# Side-chain chemistry at a nanobody interface with an IS110-like transposase domain

A largely helical surface that mixes nonpolar side chains with charged and polar groups poses a problem of balance. A binder has to cover the nonpolar parts while compensating any polar group that it cuts off from water. The target here, a transposase IS110-like N-terminal domain-containing protein from Actinomycetes, presented such a surface to a 118-residue nanobody.

Target sequence: MIYRGCLHVPRMIVGVNTHKDEHVAVVVDKLGVRIGQRNLPTTNTGYVGLEHWASSLGEIDAFGVEGTGSYGAGLARFLRSQGHKVIEVNRPDRSARRRLGKSDAL

Starting nanobody: EVQLQASGGGLVQPGGSLRLSCAASGITSGILKMSWYRQAPGKQREVVATIYNFGLPGYQDSVEGRFTISRDMAKNTVYLQMNSLKPEDTAVYFCNARVRLREAEDYWGQGTQVTVSS

This is the structural model for those sequences.
């Protein structure tokens, strides 16, 4: 087993906003710079696609997944089954944003 | 505890095909997925294709539609069929297995050279 290659690979965190029918994954490096973004379906095929795509961009330290007890539960279970660290990420003030969006329907 | 042996590399013209093989031996019951990676001179090693233990594949965008990963479960062997090869596919290709022991760990095979040139 050779670990030398890992020292030169960008280390990244994957943040995932979860929805009923799709997940939006954003990959950031250790400086917070966005490296890539991709939408993937909320299905087993989508979970495979998300993990494989994110892994192609660099070495993943952790996934930050929204709603691991709700829309993100399937993804979280899949990622943990593959040995990834999954951290639950709470959405900032979603109720206020939803209210503003509805009142602004304009 | 998992040993991986990759083979099938070679020299081929653009548009040609090659088939890589990766045979797994040792204690293989904990394999979660097997992948092909590649590394070109001066570049980072990158994942090319993966097959998960439940049978679904994943592909890098640049090879999807041209490469096909498959598995022969009886032989514990993973194949990468590479069609429509391009010069940018030139690299050393490595087989990897991610294995659940106490934690998930990666095991690597020796590289096999693929060269696509006129």
């Amino acid at each position: 087993m050779i670990y030398r290659g890992c020292l030169h690979v960008p280390r990244m965190i994957v943040g995932v906003n979860t929805h009923k029918d799709e997940h939006v994954a954003v990959v950031v490096d250790k400086l917070g710079v966005r490296i890539g973004q991709r939408n993937l379906p909320t299905t087993n095929t989508g979970y495979v696609g998300l993990e494989h795509w994110a892994s192609s961009l660099g070495e993943i330290d952790a996934f930050g997944v929204e709603g691991t007890g709700s829309y993100g539960a399937g993804l979280a279970r899949f990622l943990r089954s593959q040995g990834h660290k999954v951290i639950e990420v709470n959405r900032p003030d979603r109720s206020a944003r939803r209210r503003l969006g509805k009142s602004d329907a304009l | 505890e998992v040993q991986l042996q990759a083979s099938g590399g070679g020299l081929v013209q653009p548009g040609g095909s090659l088939r890589l093989s990766c045979a797994a031996s040792g204690i293989t019951s904990g394999i979660l997925k097997m992948s092909w990676y590649r590394q070109a001179p001066g570049k980072q090693r990158e994942v090319v294709a993966t097959i998960y233990n439940f049978g679904l594949p994943g592909y890098q965008d640049s090879v999807e539609g041209r490469f096909t990963i498959s598995r022969d479960m009886a032989k514990n062997t993973v194949y990468l069929q590479m069609n429509s090869l391009k010069p940018e596919d030139t690299a050393v290709y490595f087989c990897n297995a991610r294995v659940r022991l106490r934690e998930a760990e990666d095991y690597w095979g020796q590289g096999t050279q693929v060269t696509v040139s006129s």

All structures and binding outcomes were computed predictions, and none was measured experimentally. Each candidate was made from the best design so far, the incumbent, and compared with it. Numbering runs sequentially along each chain and follows no antibody scheme. Target residues are always labelled as such; all others belong to the nanobody's framework or its binding loops, CDR1 to CDR3.

## The binding loops and the target helices

The model suggested that Glu105Leu, in CDR3, left affinity about where it was. Neither side chain made a steady target contact, which probably explains why replacing a charge with a hydrocarbon mattered little. Framework Gln44 lost its packing against target Pro10 at no evident cost. The starting design remained the incumbent.

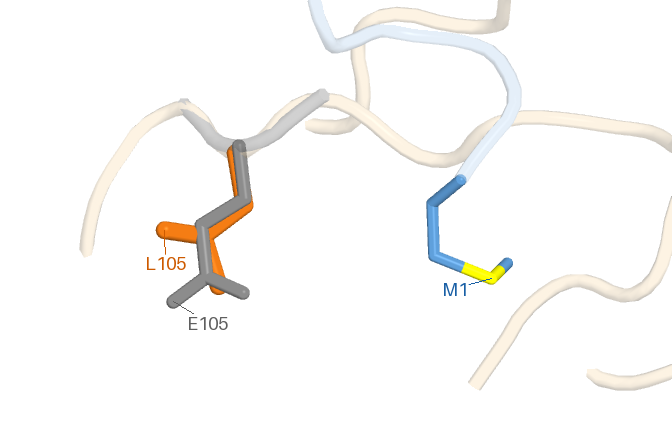
Glu105Leu with target Met1, showing the old side chain in gray, the new one in orange and the target in blue. Here and below, any dashes link polar atoms that lie close in one sampled model; a bond that most other predictions lack is treated as absent in the text.

Leu32Gln + Gly58Ser + Arg98Gln, one change in each loop, was predicted to bind far more loosely than the incumbent. Leu32 had rested against target Gln82, Arg98 had hydrogen-bonded to that residue's backbone, and the Gly58 backbone had bonded to target His52. The candidate could not be placed reliably. Disturbing contacts on both helices may have been responsible, but no single change could be blamed.

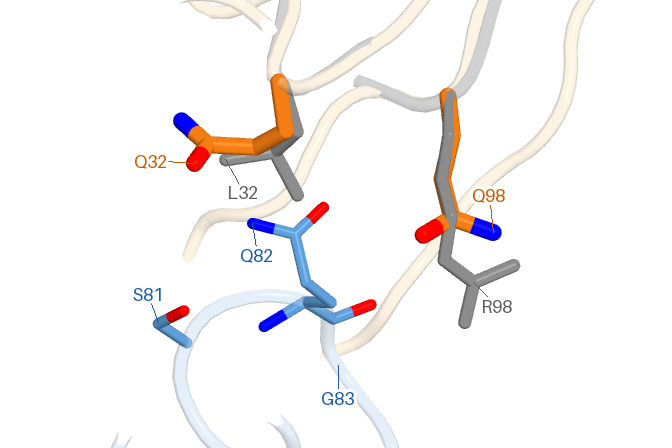
Arg98Gln and Leu32Gln laid onto the incumbent's pose, with target Ser81, Gln82 and Gly83.

With Tyr52Arg + Phe54Ser in CDR2 and Arg98Leu in CDR3, predicted target engagement was comparable to the incumbent's, although the pose differed. Tyr52 had packed against target Val48, Glu51 and Gln82 and hydrogen-bonded to the glutamate. Arg52 instead formed a salt bridge with target Glu51, lay against target Gln82 and Gly83, and hydrogen-bonded to target His84 and the target Gln82 backbone.

Ser54 gave up the phenylalanine's contacts with target Val48 and Phe78, while position 98 exchanged its hydrogen bond for packing against target His52. The new arginine's polar network plausibly offset these losses. The candidate was not retained.

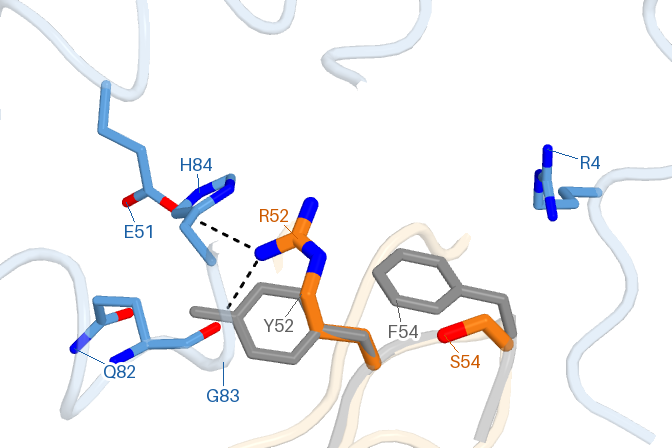
Tyr52Arg and Phe54Ser, with the old binder laid onto the new pose, beside target Glu51, Gln82, Gly83 and His84.

According to the model, Thr50Ile + Tyr52Asp, both in CDR2, likely diminished binding severely, and no dependable pose emerged. Isoleucine lacks the hydroxyl of Thr50, which had hydrogen-bonded to target His52. Aspartate removed the aromatic ring and would have put a negative charge near target Glu51. Either effect could have contributed.

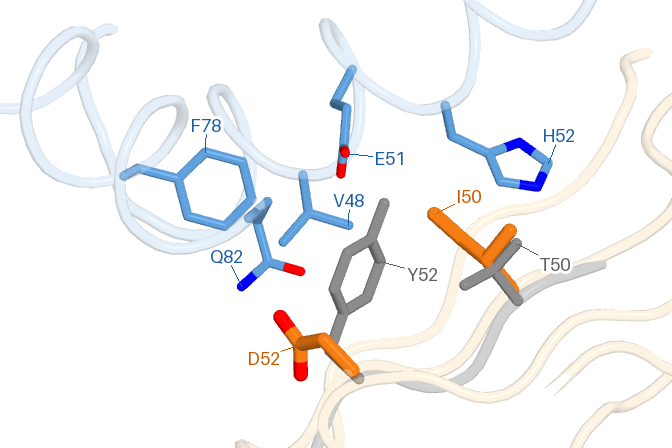
Tyr52Asp and Thr50Ile laid onto the incumbent's pose, with target Val48, Glu51, His52, Phe78 and Gln82.

Computed binding for Tyr59Gly + Arg100His + Asp106Pro was much weaker, with the binder's placement uncertain. In CDR3, Arg100 had hydrogen-bonded to the backbone of target Arg80, which a shorter histidine might not reach. Tyr59 in CDR2 had only grazed target His52, and Asp106 had no stable contact, so glycine and proline there may have acted through the binder's own conformation.

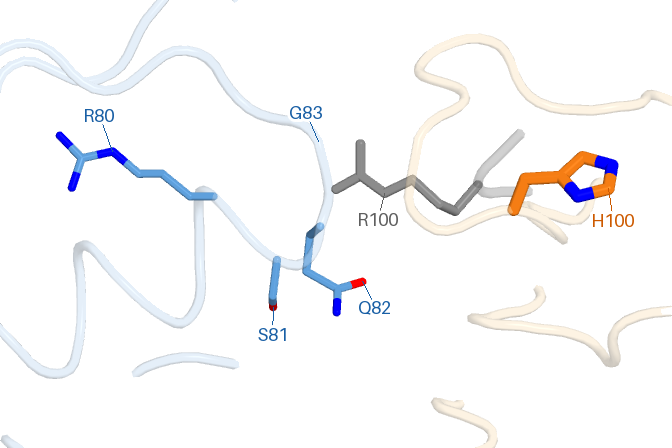
Arg100His laid onto the incumbent's pose, with target Arg80, Ser81, Gln82 and Gly83.

The model indicated that Leu32Phe + Glu105Pro left affinity far lower than before. It gave no trustworthy pose. The larger ring may have fitted poorly where Leu32 met target Gln82, or proline may have distorted CDR3. Position 105 had accepted leucine, but proline also restricts the backbone.

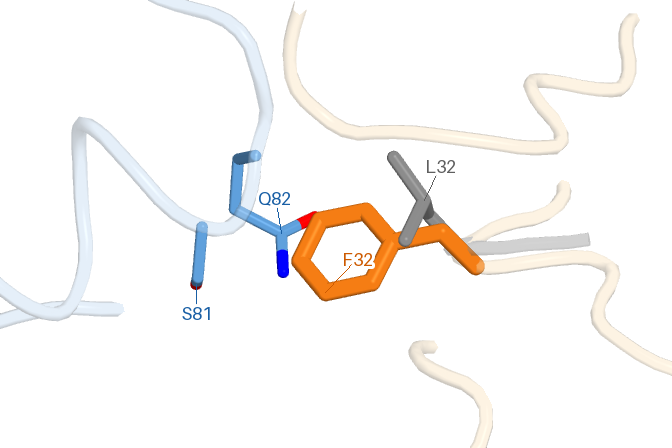
Leu32Phe laid onto the incumbent's pose, with target Ser81 and Gln82.

Leu56Ile + Asp106Tyr was flagged by the model as probably looser than the incumbent, and its docking was uncertain. Leu56 in CDR2 had lain against target Asn44 and Val48. Isoleucine is similarly nonpolar but branches closer to the backbone, which may have spoiled that fit. An effect of the bulky tyrosine on CDR3 could not be excluded.

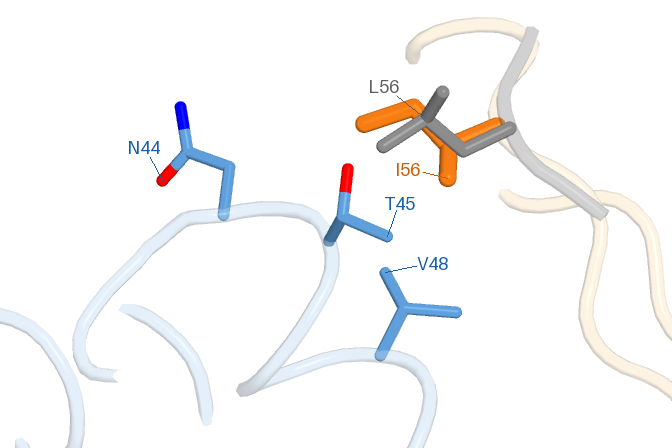
Leu56Ile with target Asn44, Thr45 and Val48.

For Lys33Ile + Tyr52Lys + Tyr59Ser, modelled engagement was greatly reduced, and no reliable complex was obtained. Isoleucine could not keep the salt bridge between Lys33 in CDR1 and target Glu51, and lysine lacked the ring and hydroxyl of Tyr52. A positive charge at position 52 was apparently insufficient in this combination. The starting design was still the incumbent.

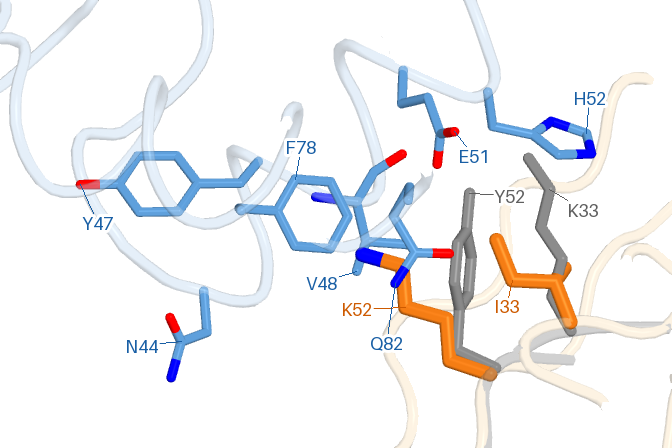
Tyr52Lys and Lys33Ile laid onto the incumbent's pose, with target Val48, Glu51, His52, Phe78 and Gln82.

## CDR2 and the surface around target Val48

From the model's assessment, Phe54Asn + Pro57Thr, both in CDR2, likely enhanced binding, and the candidate became the incumbent. Phe54 had packed against target Val48 and Phe78, whereas Asn54 had no steady contact. Position 57 only brushed target Val48 before and after. These contacts did not explain the gain; a more favorable loop conformation was one possibility.

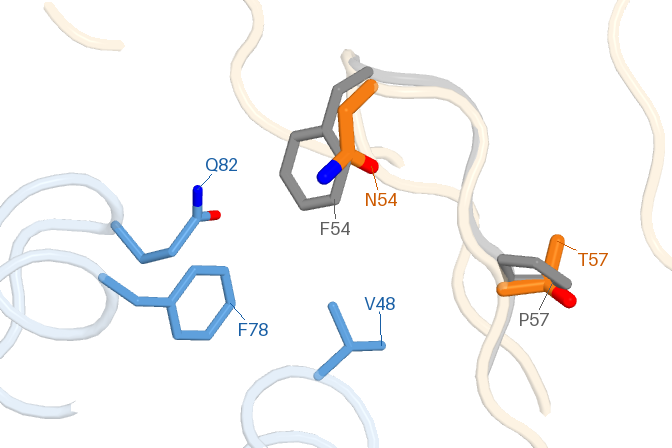
Phe54Asn and Pro57Thr with target Val48, Phe78 and Gln82.

The calculation for Leu32Ile + Tyr52Gln gave much weaker binding and left the pose unresolved. In the incumbent, Tyr52 spanned both helices, touching target Val48, Glu51, Phe78 and Gln82. Glutamine can hydrogen-bond but probably could not replace that broad ring surface. The change at Leu32, beside target Gln82, may also have contributed.

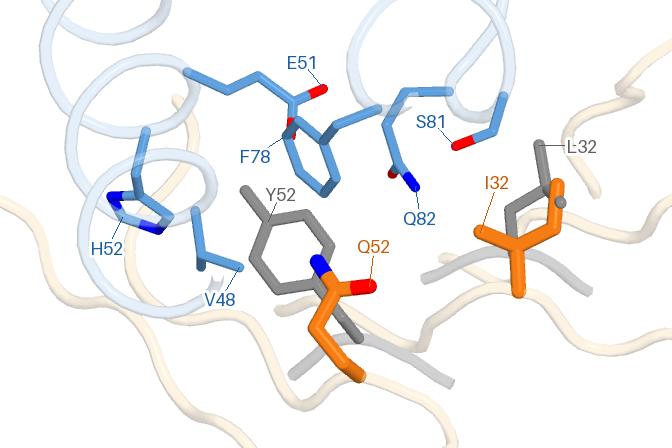
Tyr52Gln and Leu32Ile with target Val48, Glu51, Phe78 and Gln82.

The model suggested that Leu32Thr + Thr57Met + Arg98Thr left affinity far lower, with no well-defined pose. Leu32 had leaned on target Gln82, and Arg98 had hydrogen-bonded to the backbones of target Gln82 and Gly83. Threonine was probably too short for either role. The effect of methionine at position 57, previously only in marginal contact with target Val48, could not be separated.

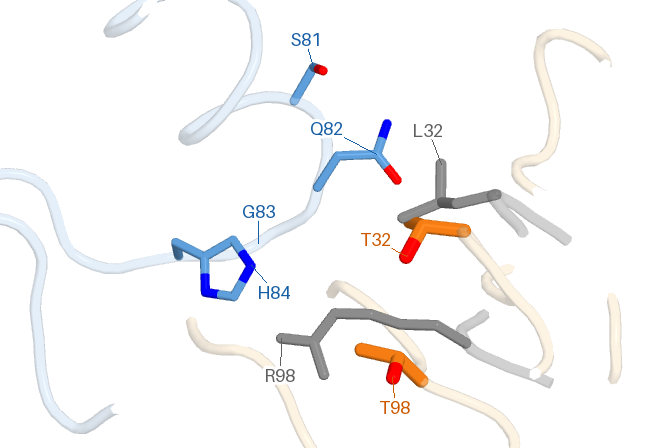
Leu32Thr and Arg98Thr with target Ser81, Gln82, Gly83 and His84.

Gly58Ala, in CDR2, was predicted to bind more tightly than the incumbent and was carried forward. Gly58 had by then only skimmed target His52, whereas alanine packed against it. Tyr52 also gained hydrogen bonds to the backbones of target Val48 and His52. Because this change stood alone, the gain could be assigned to one methyl group, which probably filled a small gap and helped seat the loop on the helix.

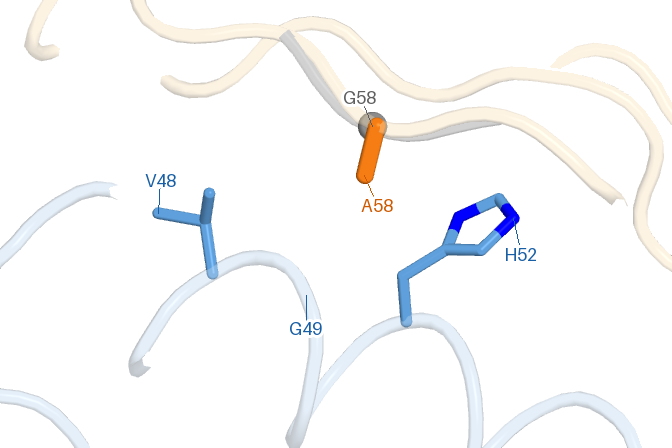
Gly58Ala with target Val48, Gly49 and His52.

The modelled effect of Tyr52Thr + Leu56Ser on engagement was a large reduction, and the binder could not be positioned with confidence. Both original residues had covered target Val48, and Tyr52 had also reached target Glu51, Phe78 and Gln82. Two short polar side chains probably left the nonpolar patch uncovered and the glutamate out of reach.

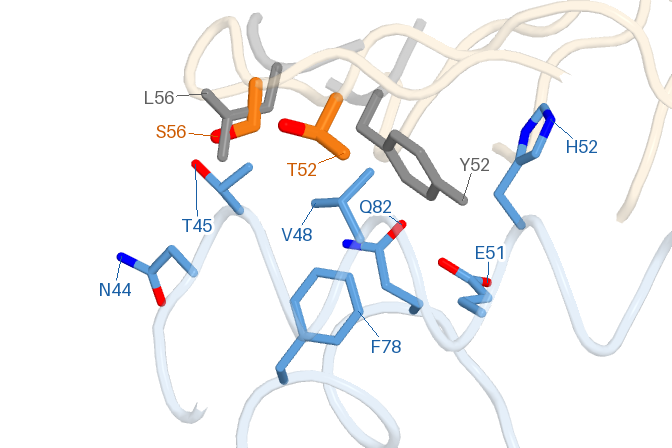
Tyr52Thr and Leu56Ser with target Asn44, Val48, Glu51, Phe78 and Gln82.

## The loops around target Gln82 and Gly83

According to the model, Ala104Val + Glu105Val, both in CDR3, likely had little effect on binding. Valine sat against target Gly83 as alanine had, and position 105 still lacked a steady partner. Tyr52 lost its hydrogen bond to the target His52 backbone without a clear penalty. The incumbent was kept.

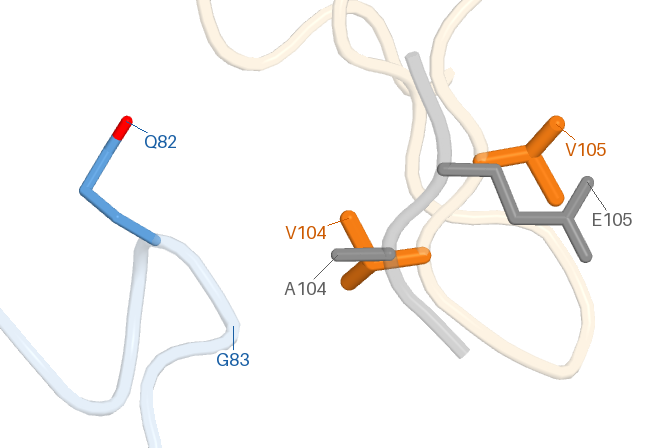
Ala104Val and Glu105Val with target Gln82 and Gly83.

Computed binding for Gly30Ser + Met34Val + Ala104Val was tighter, and all three changes were carried forward. Position 104 kept its contact with target Gly83, while CDR1 positions 30 and 34 had no persistent target contact before or after. The contacts therefore offered no explanation. Since Ala104Val had also appeared in the preceding neutral candidate, an indirect effect on CDR1 shape was plausible but unproven.

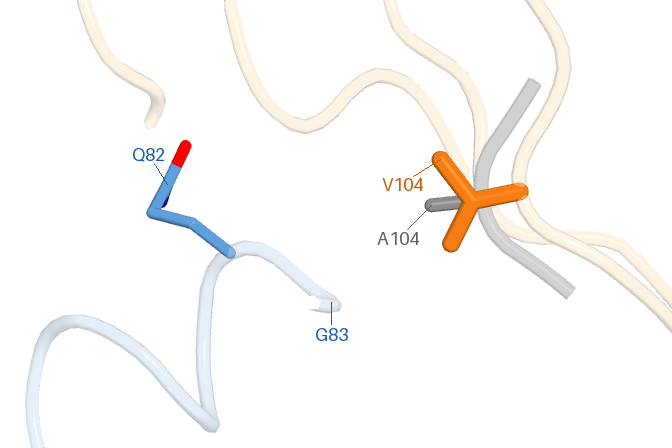
Ala104Val with target Gln82 and Gly83.

The model indicated that Leu32Ile + Tyr52Phe + Tyr59Asp left affinity far below the incumbent's. Ile32 still met target Gln82, and Asp59, like the tyrosine, only grazed target His52. Phe52 kept the packing against target Val48, Phe78 and Gln82, but lost contact with target Glu51 and all of the tyrosine's hydrogen bonds to the target. Asn53 also lost its bond to target Gln82. The missing hydroxyl at position 52 was a likely contributor, although it was not tested alone.

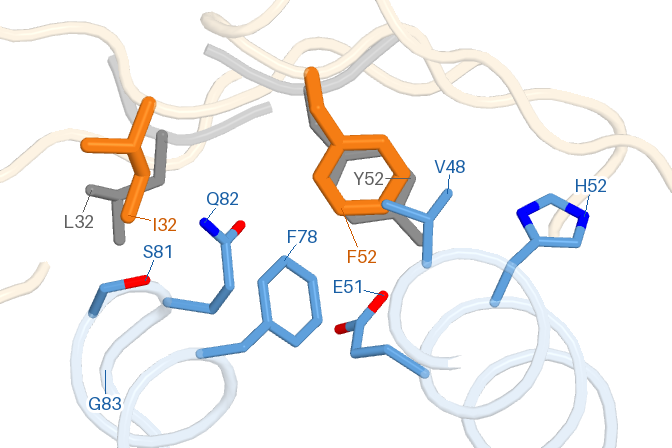
Tyr52Phe and Leu32Ile with target Val48, Glu51, His52, Phe78 and Gln82.

Thr28Ile, in CDR1, was probably indistinguishable from the incumbent in predicted binding and was not adopted. Neither residue engaged the target steadily. Tyr52 lost its packing against target Glu51 and Asn53 its hydrogen bond to target Gln82, suggesting that neither interaction was decisive.

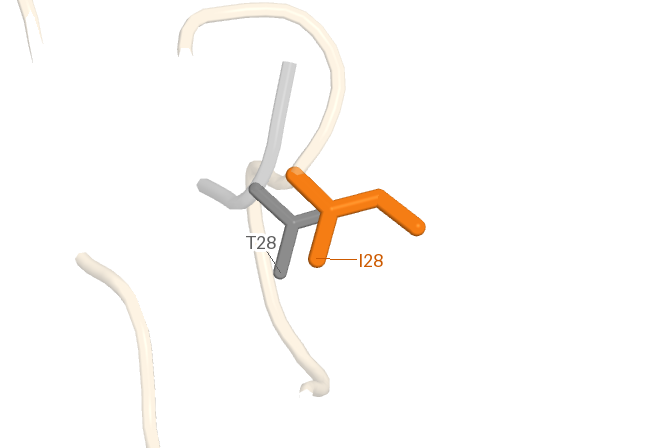
Thr28Ile, with no target residue near enough to be drawn.

With Asn53His + Asn54Tyr + Tyr59Phe, all in CDR2, predicted engagement was sharply reduced. His53 did not replace the asparagine's bond to target Gln82. Despite its size, Tyr54 only brushed target Val48 and Phe78, as Asn54 had, along with target Gln82. Position 59 stayed at the margin of target His52. Tyr52 lost its bonds to the backbones of target Val48 and His52, so its altered neighbors may have shifted it.

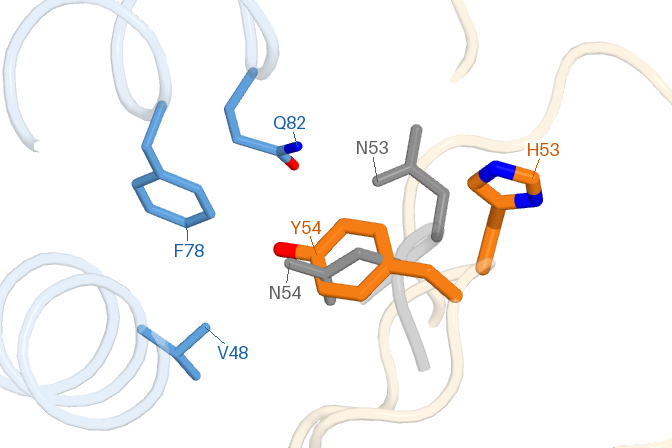
Asn54Tyr and Asn53His with target Val48, Phe78 and Gln82.

## The whole interface

The best design carried Gly30Ser + Met34Val + Phe54Asn + Pro57Thr + Gly58Ala + Ala104Val. It was predicted to bind far better than the starting nanobody, and its interface was modelled with confidence.

Final nanobody: EVQLQASGGGLVQPGGSLRLSCAASGITSSILKVSWYRQAPGKQREVVATIYNNGLTAYQDSVEGRFTISRDMAKNTVYLQMNSLKPEDTAVYFCNARVRLREVEDYWGQGTQVTVSS

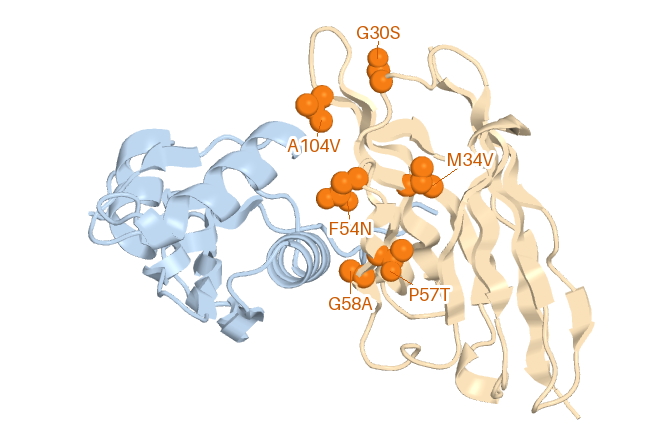
The final complex, with the target in pale blue, the binder in pale orange and side chains that differ from the start as orange spheres.

The predictions favored an interface centered on Tyr52, which combined ring packing against target Val48, Phe78 and Gln82 with hydrogen bonds to target Glu51 and the helix backbone. Around it, they favored leucine at 56 over target Val48 and a small nonpolar alanine at 58 against target His52. Leu32 and Val104 covered target Gln82 and Gly83. Position 54 did not need an aromatic ring, and asparagine there was favored together with Thr57, as were Ser30 and Val34 together with Val104.

Polar partners completed the modelled interface. Lys33 paired with target Glu51, Thr50 with target His52 and Asn53 with target Gln82, while the long donors Arg98 and Arg100 reached the backbones of target Gln82 and Arg80. In the framework, which was never varied, Asp61 formed a salt bridge with target Arg38, and Val47 lay against target His52 and Ser56.

The predictions argued against replacing Tyr52; only the arginine-containing candidate held level, and it did so in another pose. Candidates that changed Leu32, Leu56 or Tyr59, or put proline into CDR3, also consistently lost predicted affinity. Those changes always came with others, so they warranted caution without establishing a rule for each position.